# Design review: a minibinder for UPF0102 protein AUK05_03195

The target is UPF0102 protein AUK05_03195 from Candidatus Shapirobacteria.

Target sequence: MRIKEENFNKGRYGEKMALEYLLKKGYELIDQNYSIKIPFKGEIDLIMRDKDRLVFVEVKYKYNDRLGVPEEMIDKRKISKIKRVAEIYIVLNKPTEEKFRIDAVCILGDQIKHYQNLY

Starting binder sequence: QSELVKQLERLLKVLQRILKDLIEEREEAEEEEEDDEEEEEEFNEEIGTFMEMILALKKILRRLRRQ

A model of the two together, with the target as the first chain:
């Protein structure tokens, strides 16, 4: 048996923490590690629902701040790439939510910060 | 059949908007880093890819509408 969770358990600790955090905030999980290769290569760490909104979540994790903080890994170009993948997801899946947003969950060690509406 | 054409038309609109956004992002990047050849090549490659996809999709739509 081969599934993404088995292949990512060794390197996906931050995504697990982010998912549990968002679930406790009342978000609903729609998909994990959504990826496309056509028309272009891209991926979204988490796709969640917050009430009537579709939320595309980028997760950034650092064990400590020795190489900077995780927020430094969130830049305008990365957000634009996530937006493009999200727009493709919406066309292909026709979700019932009328609006979407892009969030980031930044984790430094065990400290979690949730940034909303980065798009 | 009609639903497929409608969905492909929606995809076409999204791809065209993405292309427009990429061109604008390239212009903004050029204002900041005029000599960044590697970044410019990455933008040009992405833009070319979306242009090719848009053209291919238009051909597909043209064929489907004839049916």

All structures and binding effects described here come from computation, not from experiment.

1. Changing Glu46 to Ala, in the binder's second helix, lowers predicted affinity. The mutation trades a long acidic side chain for a methyl group. Neither the starting design nor the mutant has a reliable placement on the target, so no specific contact accounts for the drop. The starting design remains the parent sequence.

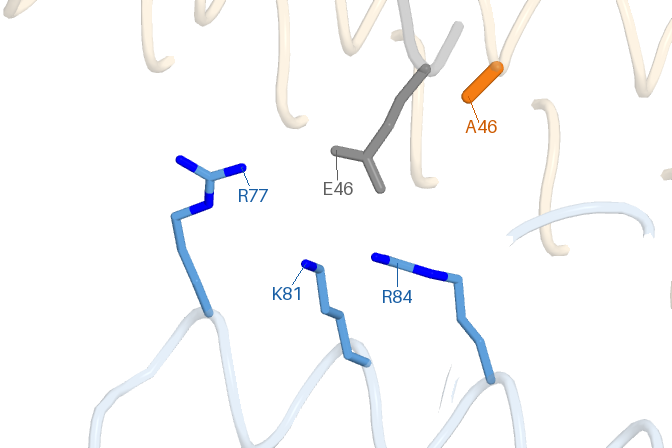
Glu46 to Ala near target Arg77, Lys81 and Arg84, with the old side chain gray, the new one orange and target residues blue. These views use one predicted model apiece and draw its polar contacts as dashes; the discussion ignores those that don't recur across predictions.

2. Phe43 to Tyr, also in the second helix, leaves predicted affinity about the same. The ring gains a hydroxyl group, but the binder's position stays uncertain, and the mutation is not kept.

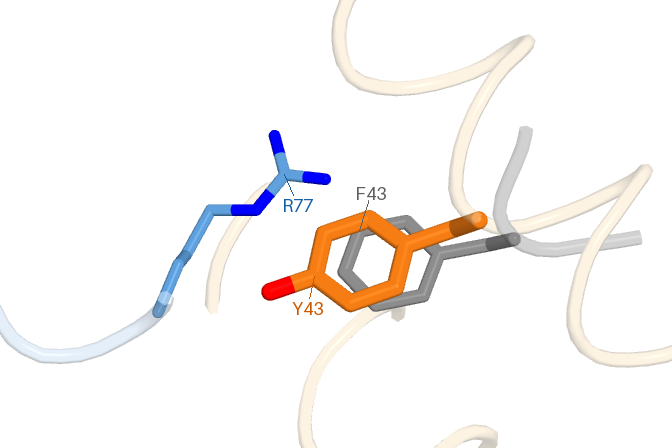
Phe43 to Tyr, shown with target Arg77.

3. With Glu3 to Asp, near the start of the first helix, the mutant comes out level in the prediction. The side chain keeps its charge and shortens by one carbon. There is still no dependable binding arrangement, and Glu3 stays.

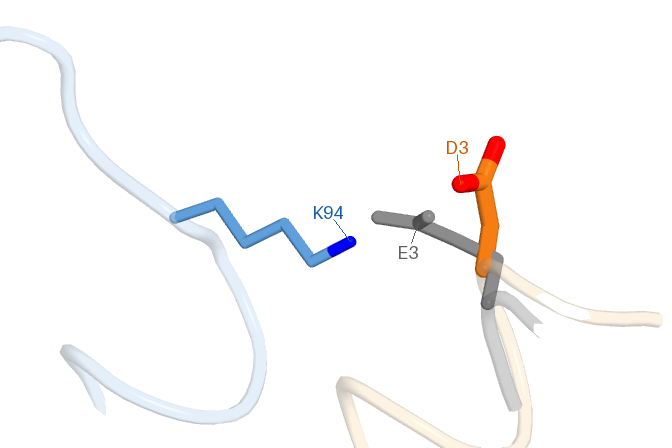
Glu3 to Asp, shown with target Lys94.

4. A mutant combining Leu11 to Phe, Arg17 to His and Glu25 to Ala is inferior by the score. These first-helix mutations enlarge a hydrophobic side chain and largely remove two charges. Without a trustworthy complex, their effects cannot be separated, and all are discarded.

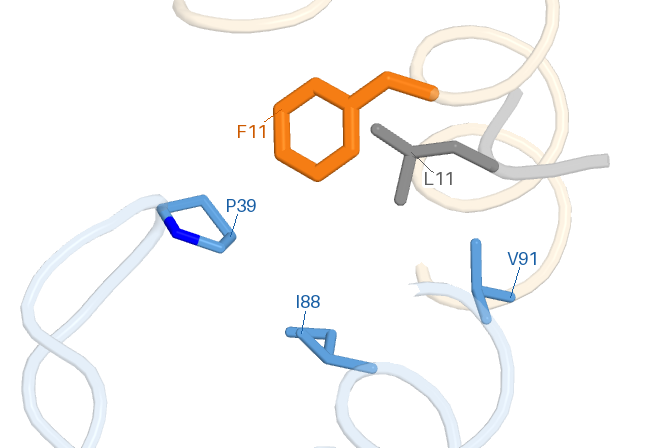
Leu11 to Phe, shown with target Pro39, Ile88 and Val91.

5. The predicted effect of Arg17 to Pro is neutral. Proline usually disrupts the middle of a helix, but a parent with no defined binding mode may have little to lose. The tie is therefore weak evidence that proline is tolerated, and Arg17 is retained.

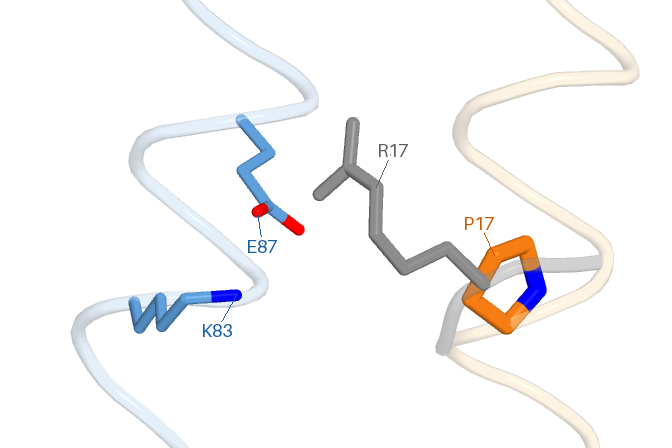
Arg17 to Pro, shown with target Lys83 and Glu87.

6. Val14 to Leu together with Glu42 to Tyr comes out behind in the prediction. The first helix gains a little bulk, and the second exchanges an acid for an aromatic ring. The placement remains unresolved, so contacts offer no explanation, and the parent sequence stands.

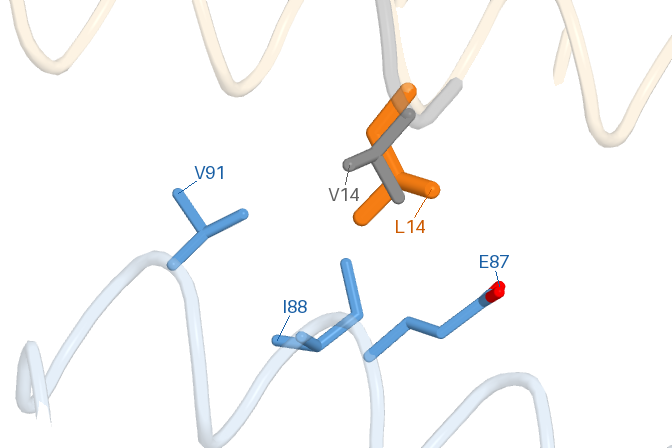
Val14 to Leu, shown with target Glu87, Ile88 and Val91.

7. Ile18 to Gln, in the first helix, makes predicted affinity rise sharply. The binder now takes up a well-defined position, with Gln18 lying against the target's helical Arg84 and hydrogen bonding to its backbone and to target Glu87. Isoleucine has no side-chain donor or acceptor, whereas glutamine carries both at the end of a flexible arm. That amide plausibly anchors the helix to this polar patch. The mutant becomes the parent sequence.

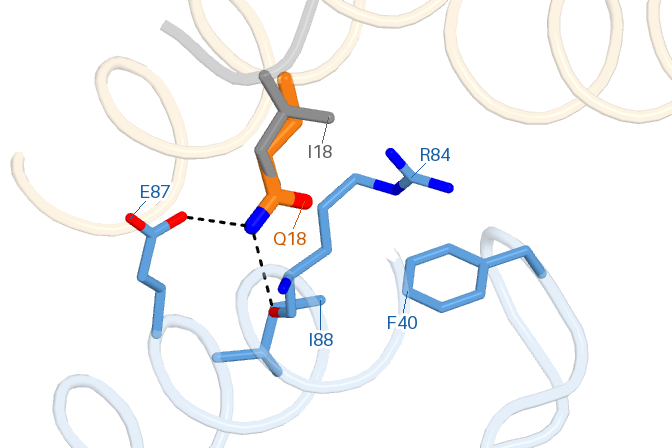
Ile18 to Gln, shown with target Phe40, Arg84, Glu87 and Ile88.

8. Arg10 to Gln with Gln18 to Trp is far inferior by the score. In the parent, binder Arg10 sits close to the similarly charged target Lys94, so neutralizing it could relieve repulsion. Tryptophan, however, replaces the amide that bonds to target Arg84 and Glu87 with a bulky ring, and the complex is no longer reliably modelled. Position 18 is the likelier cause, although the pair does not isolate it. Neither mutation is kept.

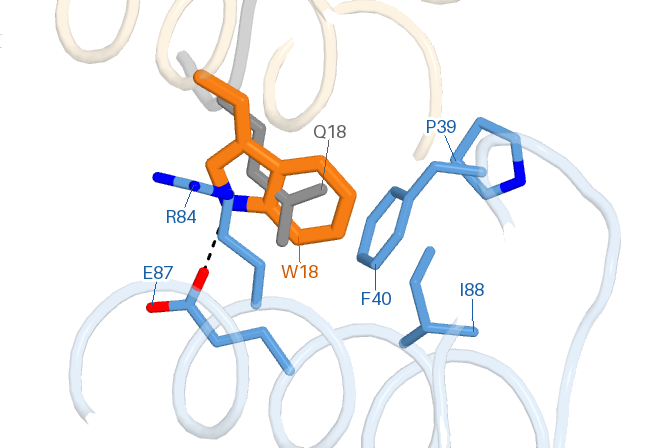
Gln18 to Trp, shown with target Pro39, Phe40, Arg84, Glu87 and Ile88.

9. Phe43 to Tyr, now on the Gln18 parent, has no appreciable predicted effect. Phenylalanine only grazes target Arg77, while tyrosine rests against it more fully, as aromatic rings often do with arginine. Elsewhere, binder Glu3 loses its salt bridge to target Lys94. The gain and loss may offset each other, and Phe43 stays.

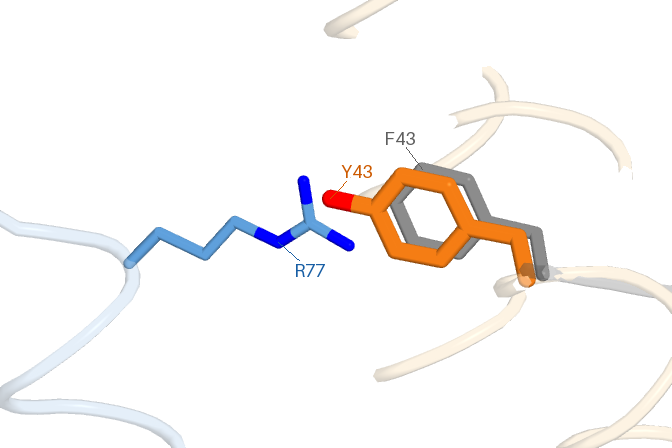
Phe43 to Tyr, shown with target Arg77.

10. Predicted affinity falls steeply with Arg17 to Ser, Leu22 to Glu and Thr49 to Met. In the parent, Arg17 forms a salt bridge with target Glu87 despite the nearby positive charge of target Lys83. Leu22 brushes target Arg84, and Thr49, on the second helix, sits against the target's loop residue Pro39. The mutant has no credible docked position. Losing the salt bridge may contribute, as may a new charge at 22 or extra bulk at 49, and the whole set is dropped.

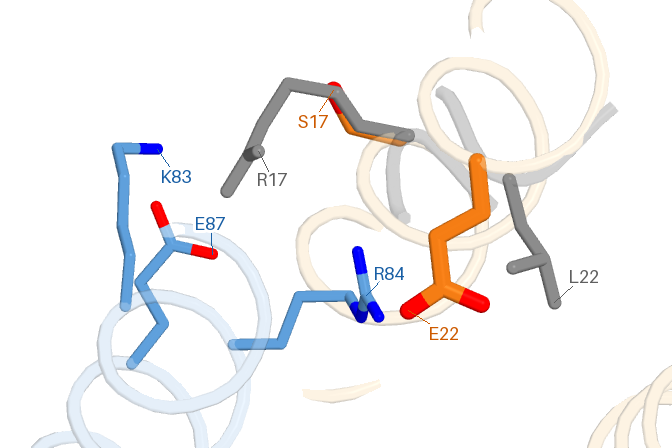
Arg17 to Ser and Leu22 to Glu, overlaid on the parent's pose, with target Lys83, Arg84 and Glu87.

11. The mutant carrying Leu15 to Ser and Glu42 to Leu comes out far behind in the prediction. Leu15 fits against target Pro39 and Ile88, spanning a loop and a helix, while Glu42 has no persistent target partner. With both replaced, the binding mode becomes uncertain. Small, polar serine probably covers that hydrophobic patch poorly, but the loss of the acid may matter too. The parent is retained.

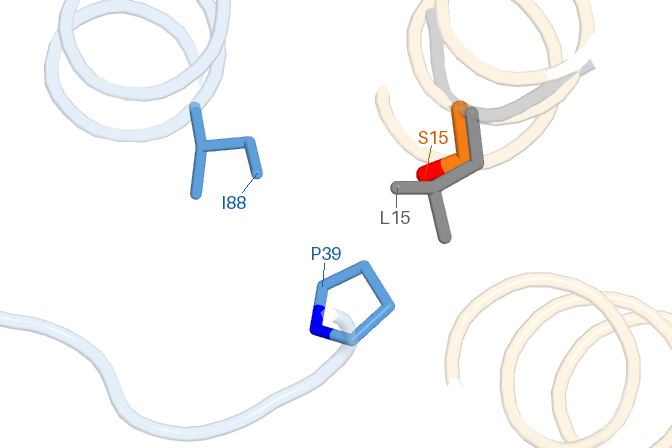
Leu15 to Ser, overlaid on the parent's pose, with target Pro39 and Ile88.

12. Leu15 to Phe is about equal to the parent by the score. The ring meets target Pro39 and Ile88 just as leucine does. The position apparently accepts a larger hydrophobic group without profiting from it, so Leu15 remains.

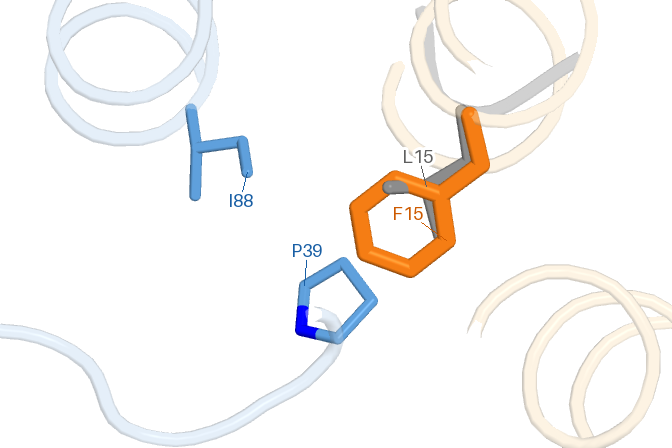
Leu15 to Phe, shown with target Pro39 and Ile88.

13. For Glu42 to Pro, the predicted effect is negative. Neither side chain holds a lasting contact with the target, and binder Glu46 even gains a salt bridge to target Arg84, so the contacts do not explain the result. Proline may strain the second helix. Since every mutant so far that replaces Glu42 has lost ground, its charge may also help at a distance near the target's basic residues. Glu42 is kept.

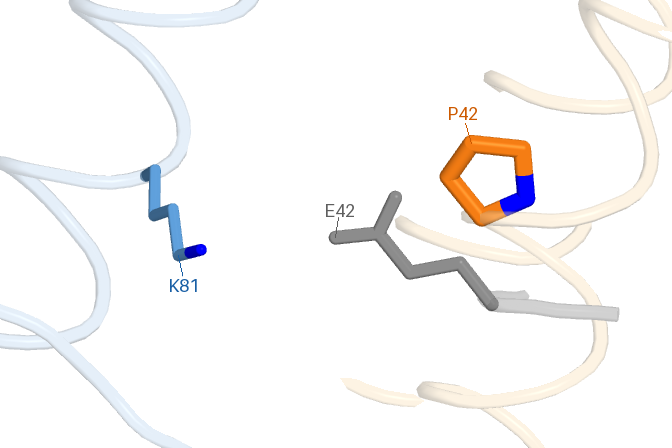
Glu42 to Pro, shown with target Lys81.

14. Leu15 to Val paired with Glu42 to Lys lowers predicted affinity. The shorter valine still reaches target Pro39 but no longer Ile88, and Lys42 finds no regular partner. Binder Gln7 also loses its hydrogen bond to the backbone of target Leu92, and binder Glu46 its salt bridge to target Lys81. Thinner hydrophobic coverage and a reversed charge near a basic surface could both be responsible. The parent is unchanged.

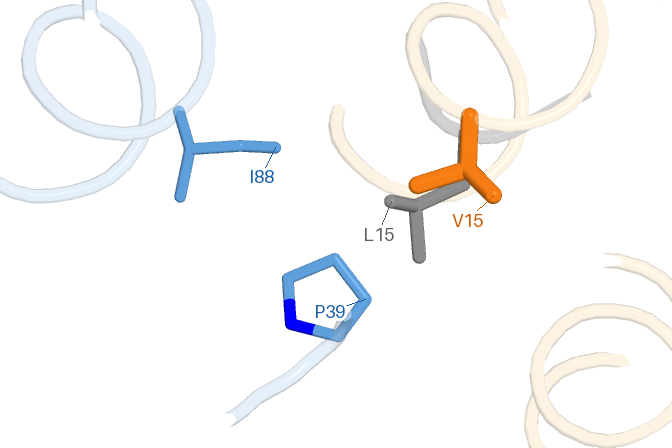
Leu15 to Val, shown with target Pro39 and Ile88.

15. Gln18 to Trp combined with Glu42 to Gln has a strongly negative predicted effect. The amide that engages target Arg84 and Glu87 is gone, and the binder again has no secure placement. Both Trp18 mutants share this behavior, which points to position 18, though removing the charge at 42 may add to the loss. Both mutations are set aside.

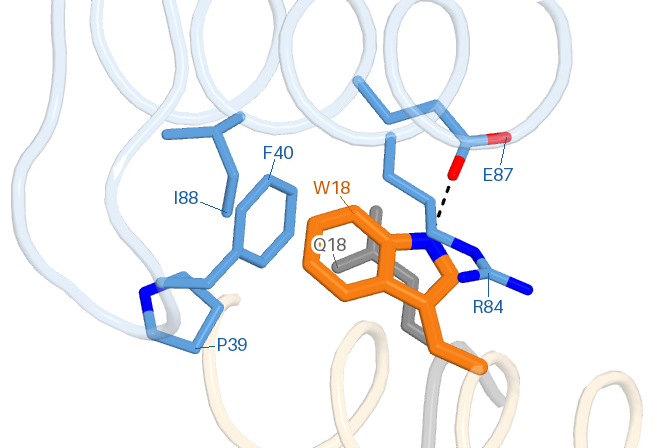
Gln18 to Trp, shown with target Pro39, Phe40, Arg84, Glu87 and Ile88.

16. With Gln7 to Met and Asp21 to Glu, both in the first helix, predicted affinity rises. Gln7 hydrogen bonds to the backbone of target Val91 and Leu92, and methionine gives this up for nonpolar contact with Val91. Asp21 has no consistent partner, whereas the longer glutamate just reaches target Lys83. Covering a hydrophobic side chain and bringing an acid toward a lysine are both reasonable sources of the gain, and neither is tested alone. Both enter the parent sequence.

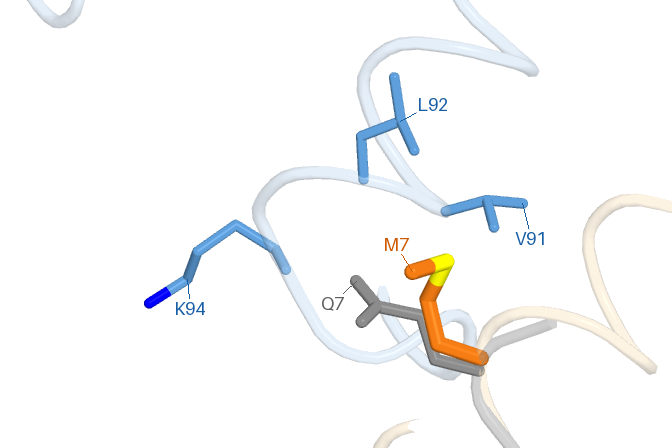
Gln7 to Met, shown with target Val91, Leu92 and Lys94.

17. Phe50 to Leu, in the second helix, comes out ahead in the prediction. Phenylalanine lies against the target's loop at Pro39 and Phe40, while leucine keeps only Phe40. Binder Leu15 also loses touch with target Ile88, and binder Glu46 with target Phe40. In exchange, salt bridges form from binder Glu42 to target Lys81 and from binder Glu46 to target Arg77. The smaller side chain may let the helix settle with its acids better placed. Leu50 is carried forward.

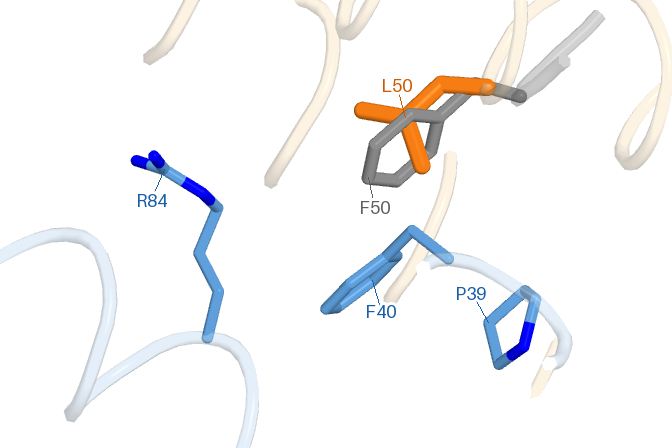
Phe50 to Leu, shown with target Pro39, Phe40 and Arg84.

18. Leu22 to Val with Lys59 to Ile leaves predicted affinity essentially unchanged. Leucine skims target Arg77 and Arg84, whereas valine sits more firmly against Arg84. Position 59, in the second helix, has no stable target contact with either side chain. Binder Glu3 gains a salt bridge to target Lys94 as binder Glu46 loses one to target Lys81. These shifts seem to balance, and neither mutation is adopted.

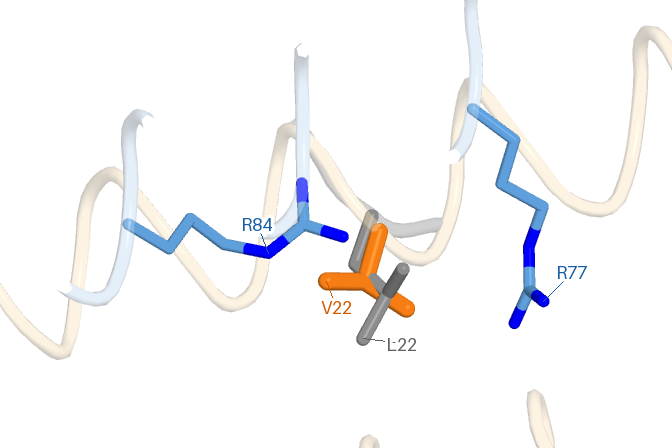
Leu22 to Val, shown with target Arg77 and Arg84.

19. The mutant with Leu22 to Val, Ala29 to Leu and Thr49 to Gly is superior by the score. Val22 again rests on target Arg84, and first-helix position 29 makes no sustained target contact before or after. Thr49 leans on target Phe40 in the parent, while glycine only just meets Pro39. Binder Leu15 regains target Ile88 and binder Glu46 regains target Phe40, although salt bridges are lost from binder Glu42 to target Arg77 and Lys81, and from binder Glu46 to target Lys81. Removing the side chain at 49 may allow a closer fit to the loop. Val22 brought no gain alongside Ile59, which suggests a role for the other mutations or the combination, but none is isolated. All three are kept.

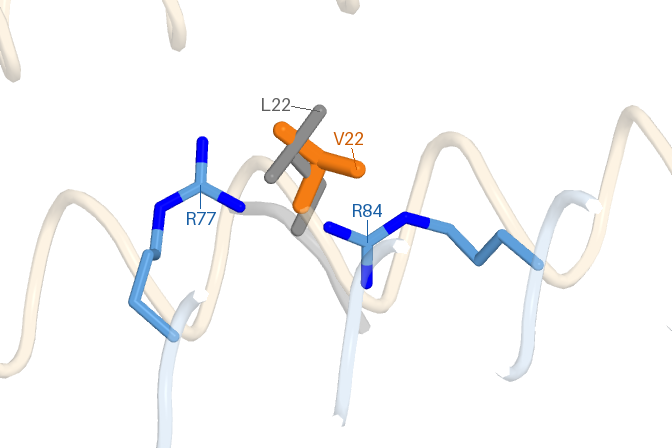
Leu22 to Val, shown with target Arg77 and Arg84.

This last mutant is the best design overall, far ahead of the start in the prediction and with a confidently modelled interface. It carries Met7, Gln18, Glu21, Val22, Leu29, Gly49 and Leu50.

Final binder sequence: QSELVKMLERLLKVLQRQLKEVIEEREELEEEEEDDEEEEEEFNEEIGGLMEMILALKKILRRLRRQ

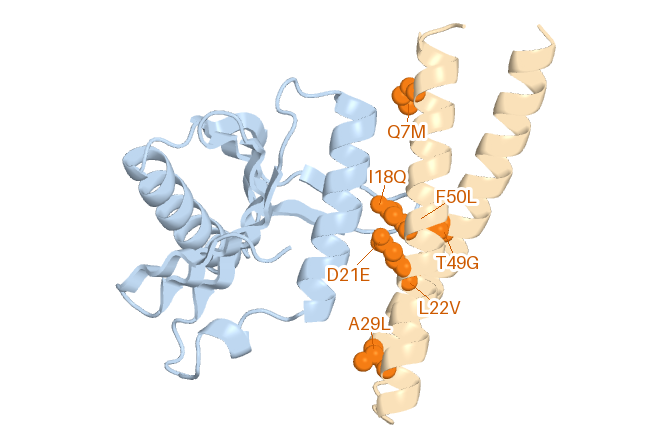
The final complex, with the target pale blue, the binder pale orange and side chains that differ from the start as orange spheres.

Against this target, the predictions favor above all a glutamine at binder position 18, hydrogen bonding to target Glu87 and the backbone of target Arg84. Beside it they favor a hydrophobic face on the first helix. Binder Met7, Leu11 and Val14, along with Arg10, cover target Val91, Leu15 meets target Ile88, and Val22 lies on target Arg84. Position 15 does equally well with leucine or phenylalanine. The target's Pro39 and Phe40 loop is met by binder Leu50 and Met53, with leucine preferred to phenylalanine at 50.

Around this core, the predictions favor complementary charges, mostly acids. In the final model, binder Glu25 and Glu46 pair with target Arg77 and Arg84, Glu21 with target Lys83, and Glu3 with target Lys94. Binder Arg17 bridges to target Glu87, and binder Phe43 rests on target Arg77. Arg17 and Glu21 each also sit near a like charge on the target, and several of these pairings come and go between mutants, so they are less certain than the Gln18 anchor.

The predictions disfavor isoleucine at 18, alanine at 46 in the starting design, and proline at 42. With the caution that they appear only in combined mutants, tryptophan at 18, serine or valine at 15, and other replacements for Glu42 are also best avoided.